Side-chain substitutions in an antibody Fv directed at a Ferrimonas thioesterase domain protein

The target was a thioesterase domain protein from Ferrimonas, with the sequence: MHTQWIQQLTALWHSTIPIAAQMGIRATDFDGDTLTTEADFAANQNLHGTMFAGSIYSHATLTGWGRVWLALQAQGLAGDIVLAEGQIHYRKPVTEAPQCRCTAQAVDLSALREGRNARVSLTVTLGQAARFEGRFVVLPVVPSEP

The starting Fv, numbered sequentially along each of its heavy and light chains, was: VH: QVQLQQSGPGLVKPSGTLSLTCAVSGASVTSPALFSWVRQSPGRGLEWIGGIHLGDIIFYSPSLKSRVTMSVDQPKNQFSLHLTSVTAADTAVYYCARLGFRSSYWGQGTLVTVSS VL: DIQLTQSPSSLSVSVGDRVTITCRASQAITRLLAWYQQKPGKAPKLLLYAASRLASGVPSRFSGSGSGTDFTLTISSLQPEDFATYYCQHFLAPFFFGGGTKVEIK

All structures and changes in binding reported here were predicted, and none was measured.

The first variant carried light Thr30Tyr, which lowered predicted binding relative to the starting design, the initial reference. In CDR-L1, Thr30 had rested against Gly79 in a target loop, whereas the tyrosine variant could not be placed on the target with confidence. A glycine lets a neighbor approach the backbone closely, which may have left little room for a phenol ring.

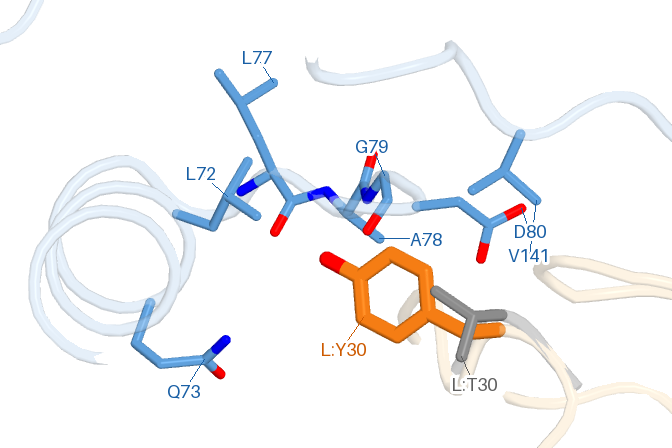
Light Thr30Tyr laid onto the earlier pose near target Ala78, Gly79 and Asp80, with the old side chain in gray, the new one in orange and target residues in blue. In every panel, a dashed line is a polar contact in that particular model; the text counts only contacts that most of the models share.

When heavy Asp56Glu was introduced into CDR-H2, predicted affinity fell. Asp56 had only grazed Arg26 on a target strand, and the variant gave no reliable pose. The substitution preserved the negative charge and added one methylene group, and so slight a contact did not explain the loss.

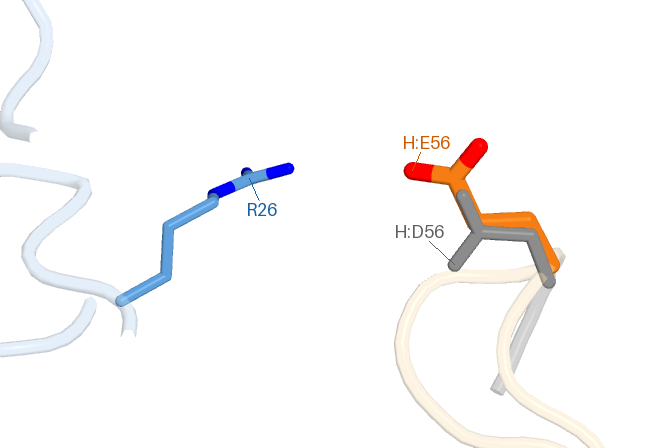
Heavy Asp56Glu beside target Arg26.

Light Leu32Met was assessed next, and the predicted verdict was a loss. This CDR-L1 leucine had packed against Leu12 of the target's N-terminal helix; with methionine, the binding geometry was uncertain. Both side chains are nonpolar, so the branched, less flexible shape of leucine may have been what suited the site.

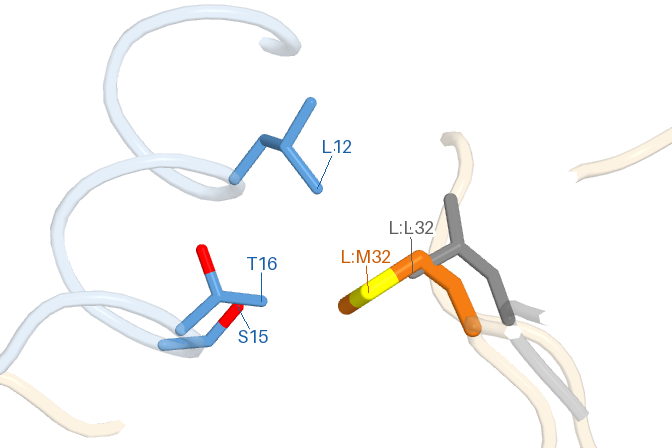
Light Leu32Met with target Leu12, Ser15 and Thr16.

The Fv bearing light Ala93Trp was predicted to engage the target about as tightly as the reference. Ala93, in CDR-L3, formed a hydrogen bond to target Gln8 through its backbone, and tryptophan retained this bond while adding packing against Gln4 and Gln8. The neighboring light Leu92, however, lost its own contact with Gln8. One contact had apparently been traded for another, and alanine was kept.

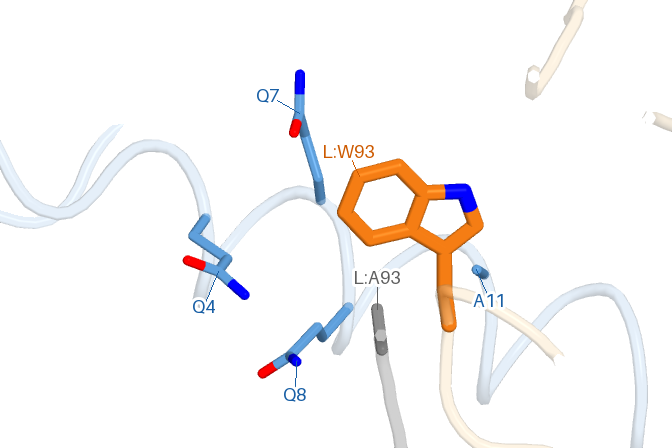
Light Ala93Trp with target Gln4, Gln7, Gln8 and Ala11.

Computed against the reference, heavy Phe101Val was negative for binding. The CDR-H3 phenylalanine had lain across target Ser15 and Thr16, and no dependable complex emerged with valine. The shorter side chain probably could not cover the surface that the ring had reached.

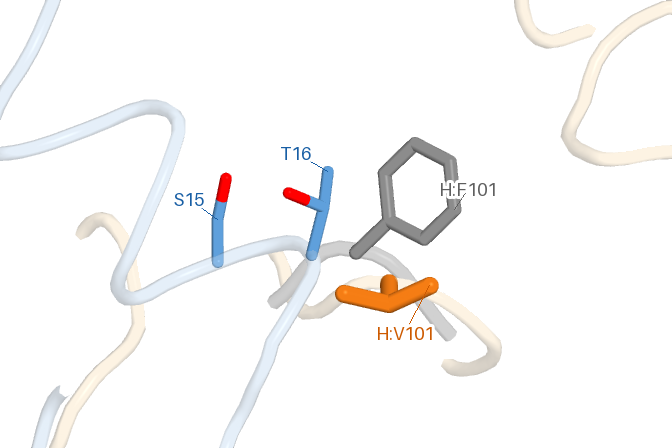
Heavy Phe101Val with target Ser15 and Thr16.

When heavy Pro32Gly was modeled, the complex was destabilized. Pro32 in CDR-H1 had contacted target His14 and Ala21, but the glycine variant lacked a well-defined pose. Glycine removes both the nonpolar ring and its restraint on the backbone, and either could have mattered.

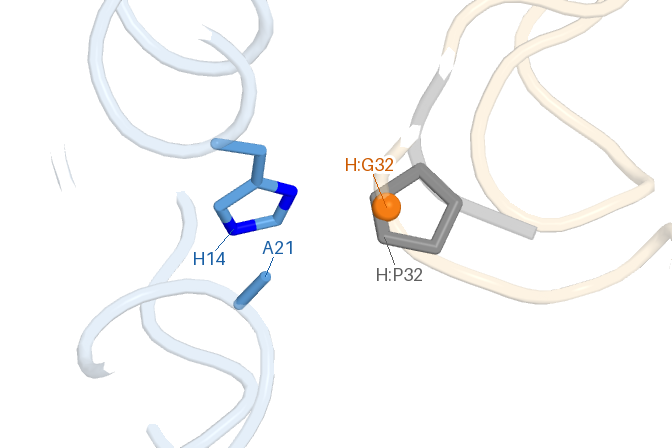
Heavy Pro32Gly with target His14 and Ala21.

Light Arg31Asn reduced predicted binding. From CDR-L1, Arg31 had made a salt bridge with target Asp80, and the placement of the Fv became doubtful after the substitution. Asparagine is shorter and uncharged, so loss of the ion pair was a plausible cause, at least in the starting design.

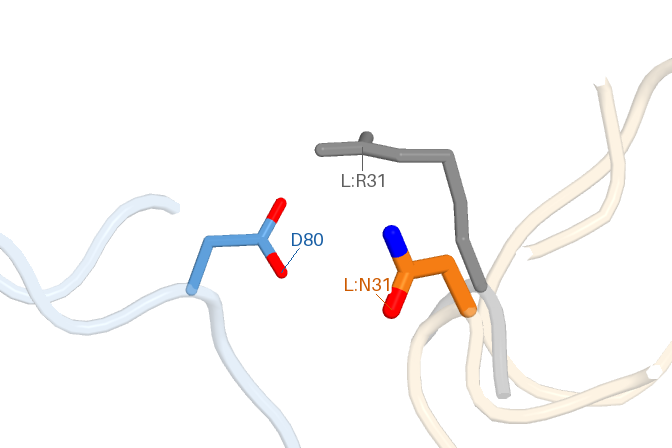
Light Arg31Asn beside target Asp80.

When light Phe91Trp was placed in CDR-L3, predicted affinity rose. Phe91 had made no persistent contact with the target, whereas the larger indole reached Ser15. Elsewhere, heavy Arg102 gained a hydrogen bond to the backbone of target Thr16, and light Gly66 in the framework lost its backbone hydrogen bond to target Ser144. Closer packing on the helix seemed to outweigh that loss, and this variant became the reference.

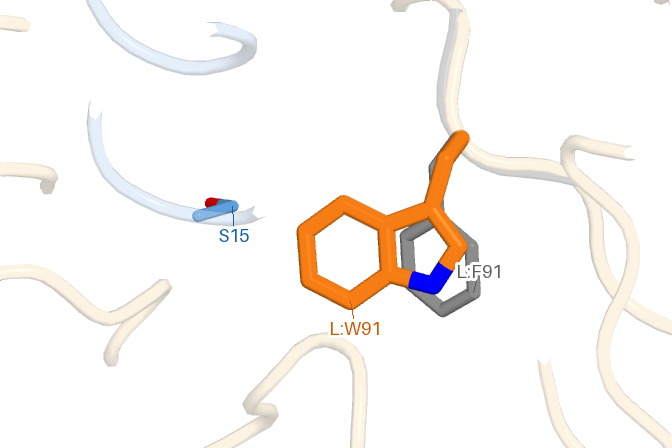
Light Phe91Trp beside target Ser15.

For heavy Ile57Tyr, the predicted verdict against the new reference was a large loss. Ile57 in CDR-H2 had packed against target Gln7 and Thr10, and the tyrosine variant yielded no trustworthy arrangement of the complex. A compact aliphatic group may have fitted this part of the helix better than a long ring with a polar tip.

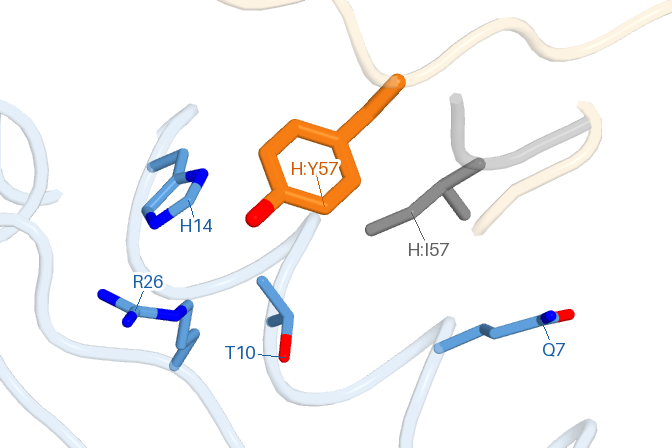
Heavy Ile57Tyr with target Gln7, Thr10, His14 and Arg26.

The Fv bearing light Leu92Thr was expected to engage the target far less tightly than the reference. Leu92 had lain against target Gln8, while no convincing pose was found with threonine. Being shorter, more polar and branched next to the backbone, threonine could have withdrawn nonpolar surface or altered the shape of CDR-L3.

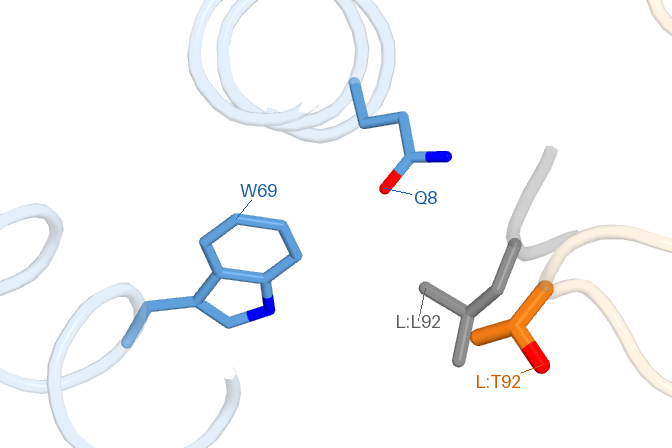
Light Leu92Thr with target Gln8 and Trp69.

Heavy Pro32Met, computed against the reference, was strongly negative for binding. The proline had still been in contact with target His14 and Ala21, and methionine left the complex poorly determined. Since both glycine and a larger nonpolar residue had fared worse, the position appeared to depend on the rigid, compact ring of proline more than on hydrophobicity alone.

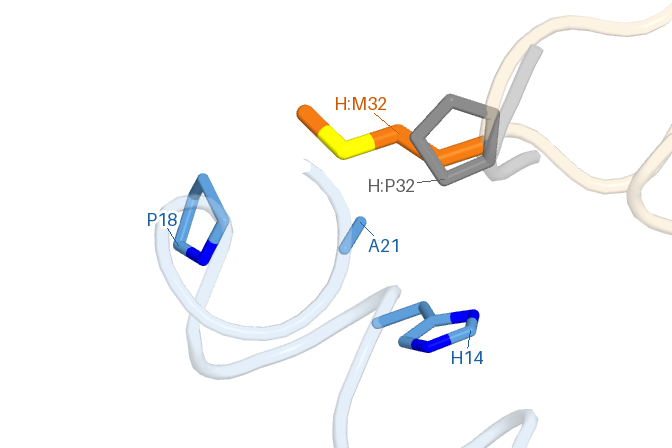
Heavy Pro32Met with target His14, Pro18 and Ala21.

When heavy Phe59Arg was modeled, the complex was greatly destabilized. This CDR-H2 ring had spanned target Gln7, Gln8 and Ala11, about one turn of helix, and the arginine variant could not be positioned reliably. These target residues offer no negative charge, so a flexible cation was probably a poor replacement for a flat nonpolar surface.

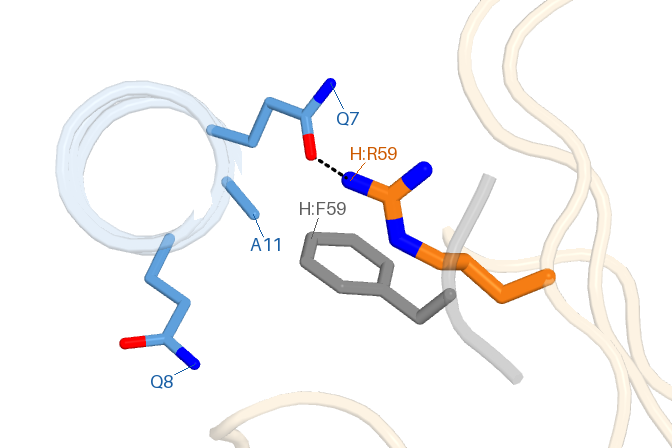
Heavy Phe59Arg with target Gln7, Gln8 and Ala11.

Heavy His53Phe raised predicted binding by a large margin. His53, in CDR-H2, had packed against target Ala11 and His14 and was hydrogen bonded to the latter. Phenylalanine kept both packing contacts and gave up the hydrogen bond. The site therefore seemed to favor a nonpolar ring, which costs less to remove from water than an imidazole. The variant, which also carried light Trp91, was adopted as the reference.

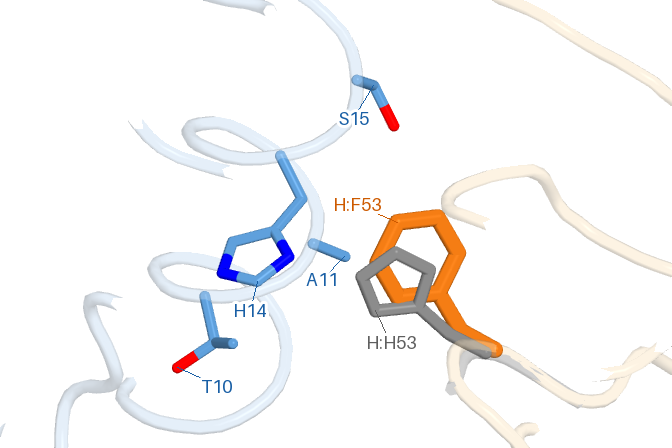
Heavy His53Phe with target Thr10, Ala11, His14 and Ser15.

When heavy Phe53Lys was introduced at the same position, predicted affinity fell sharply. In place of the ring's packing on target Ala11 and His14, there was no pose that could be trusted. Lysine would have put a charge against this patch while removing the aromatic surface. The order of phenylalanine, histidine and lysine was consistent with a preference for an uncharged, nonpolar ring.

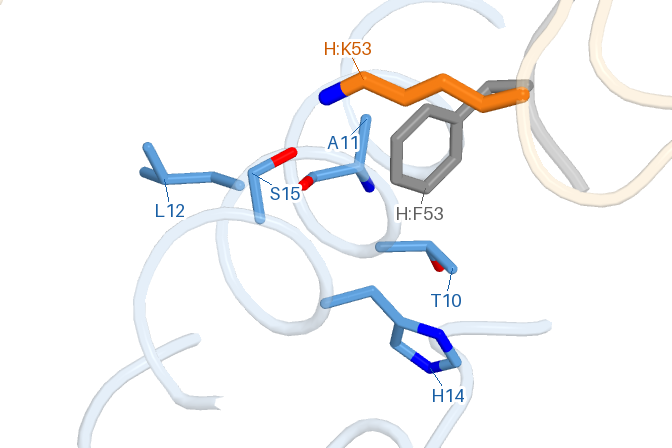
Heavy Phe53Lys laid onto the earlier pose, with target Thr10, Ala11, Leu12, His14 and Ser15.

Heavy Leu34Trp was evaluated in CDR-H1, and the predicted verdict was a gain. Leucine had not touched the target consistently, but tryptophan reached Ala11, whose small methyl group presumably left room for the indole. Several other contacts shifted. Heavy Phe59 left Ala11 and picked up Gln4, light Leu92 gained Trp69, heavy Pro32 lost Ala21, and light Thr30 lost Gly79. The improvement may thus have reflected a resettling of the Fv as well as the new contact. This variant became the reference.

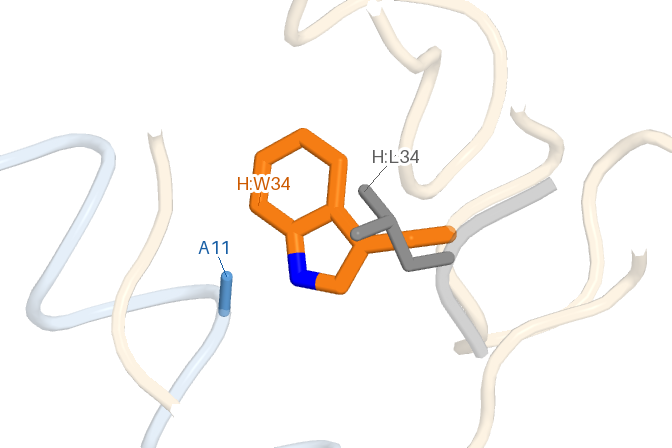
Heavy Leu34Trp beside target Ala11.

The Fv bearing heavy Ile57Gln was predicted to bind far less tightly than the reference. Glutamine exchanged the packing on target Gln7 and Thr10 for a hydrogen bond to His14. Heavy Trp34 also gained a hydrogen bond to Ser15, and light Arg31 regained its salt bridge with Asp80. However, heavy Pro32 and Leu54 both lost their packing on His14, and heavy Phe53 lost Ala11. The added polar interactions apparently did not compensate for the lost packing. As with tyrosine, the result suggested that position 57 was best served by a compact aliphatic side chain.

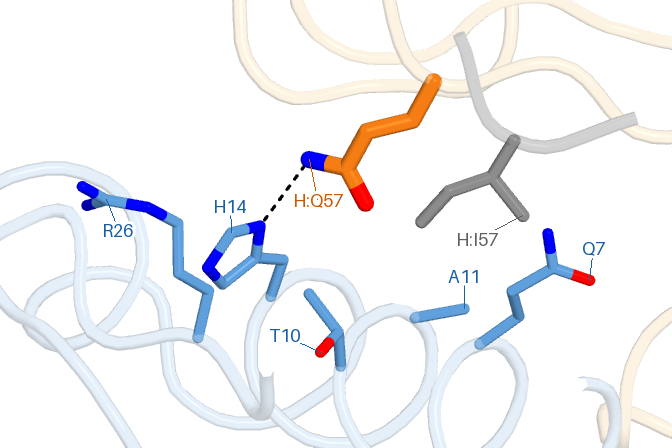
Heavy Ile57Gln with target Gln7, Thr10, Ala11, His14 and Arg26.

Computed against the reference, heavy Leu54Asp was roughly flat for binding. The CDR-H2 leucine had packed on target His14, and aspartate formed a hydrogen bond to that residue instead. Heavy Pro32 recovered its contact with Ala21 and heavy Phe53 gained Ser15, while heavy Asp56 lost a salt bridge with Arg26 and heavy Arg102 lost a hydrogen bond to the Ser15 backbone. These changes seemed to offset one another, and leucine was retained.

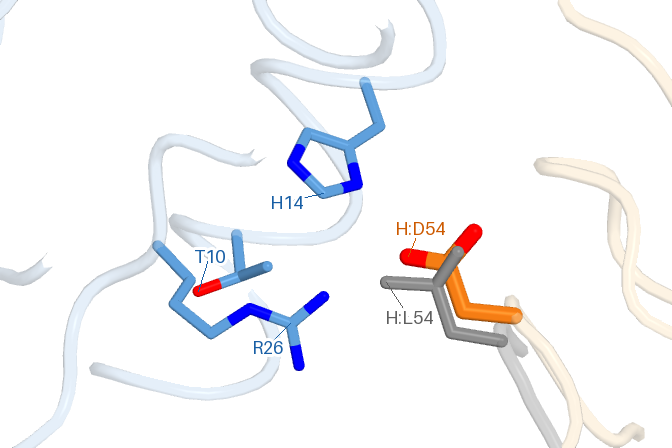
Heavy Leu54Asp with target Thr10, His14 and Arg26.

The best design overall combined light Phe91Trp, heavy His53Phe and heavy Leu34Trp. It was predicted to bind far better than the starting Fv, with a confidently modeled interface, and its sequence was: VH: QVQLQQSGPGLVKPSGTLSLTCAVSGASVTSPAWFSWVRQSPGRGLEWIGGIFLGDIIFYSPSLKSRVTMSVDQPKNQFSLHLTSVTAADTAVYYCARLGFRSSYWGQGTLVTVSS VL: DIQLTQSPSSLSVSVGDRVTITCRASQAITRLLAWYQQKPGKAPKLLLYAASRLASGVPSRFSGSGSGTDFTLTISSLQPEDFATYYCQHWLAPFFFGGGTKVEIK

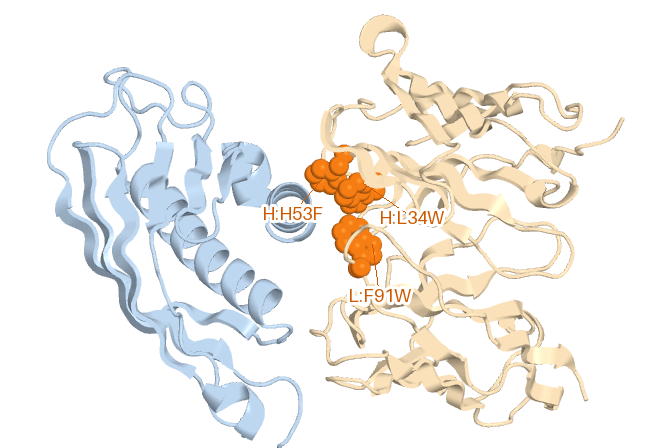
The whole final complex, with the target in pale blue, the Fv in pale orange and the side chains that differ from the start as orange spheres.

Taken together, the predictions favored close, largely nonpolar packing along the target's helical stretch from Gln4 to Thr16. Aromatic side chains covered much of it, with heavy Phe53 on Ala11 and His14, heavy Trp34 on Ala11, heavy Phe59 on Gln4, Gln7 and Gln8, heavy Phe101 on Ser15 and Thr16, and light Trp91 on Ser15. Between them, the models preferred particular compact shapes: proline at heavy 32 against His14, isoleucine at heavy 57 against Gln7 and Thr10, and leucine at light 32 against Leu12 and at light 92 against Gln8 and Trp69.

Polar contacts complemented this packing. Heavy Asp56 paired with target Arg26, heavy Arg102 bonded to the backbone of Ser15 and Thr16, and the backbone of light Ala93 bonded to Gln8. Heavy 54 accepted either leucine or aspartate, and light 93 either alanine or tryptophan. The early contacts of light Thr30 and Arg31 were absent from the final interface, although substituting either had been unfavorable in the starting design.

The predictions argued against positive charges at heavy 53 and 59, shorter side chains at heavy 101 and light 92, and exchanging the packing of heavy Ile57 for a hydrogen bond. Even conservative substitutions at heavy 56 and light 32 were disfavored, and added bulk did not help at light 30, heavy 32 or heavy 57. Enlargement was favored at light 91 and heavy 34, where a side chain with no consistent target contact gave way to a tryptophan that reached the helix.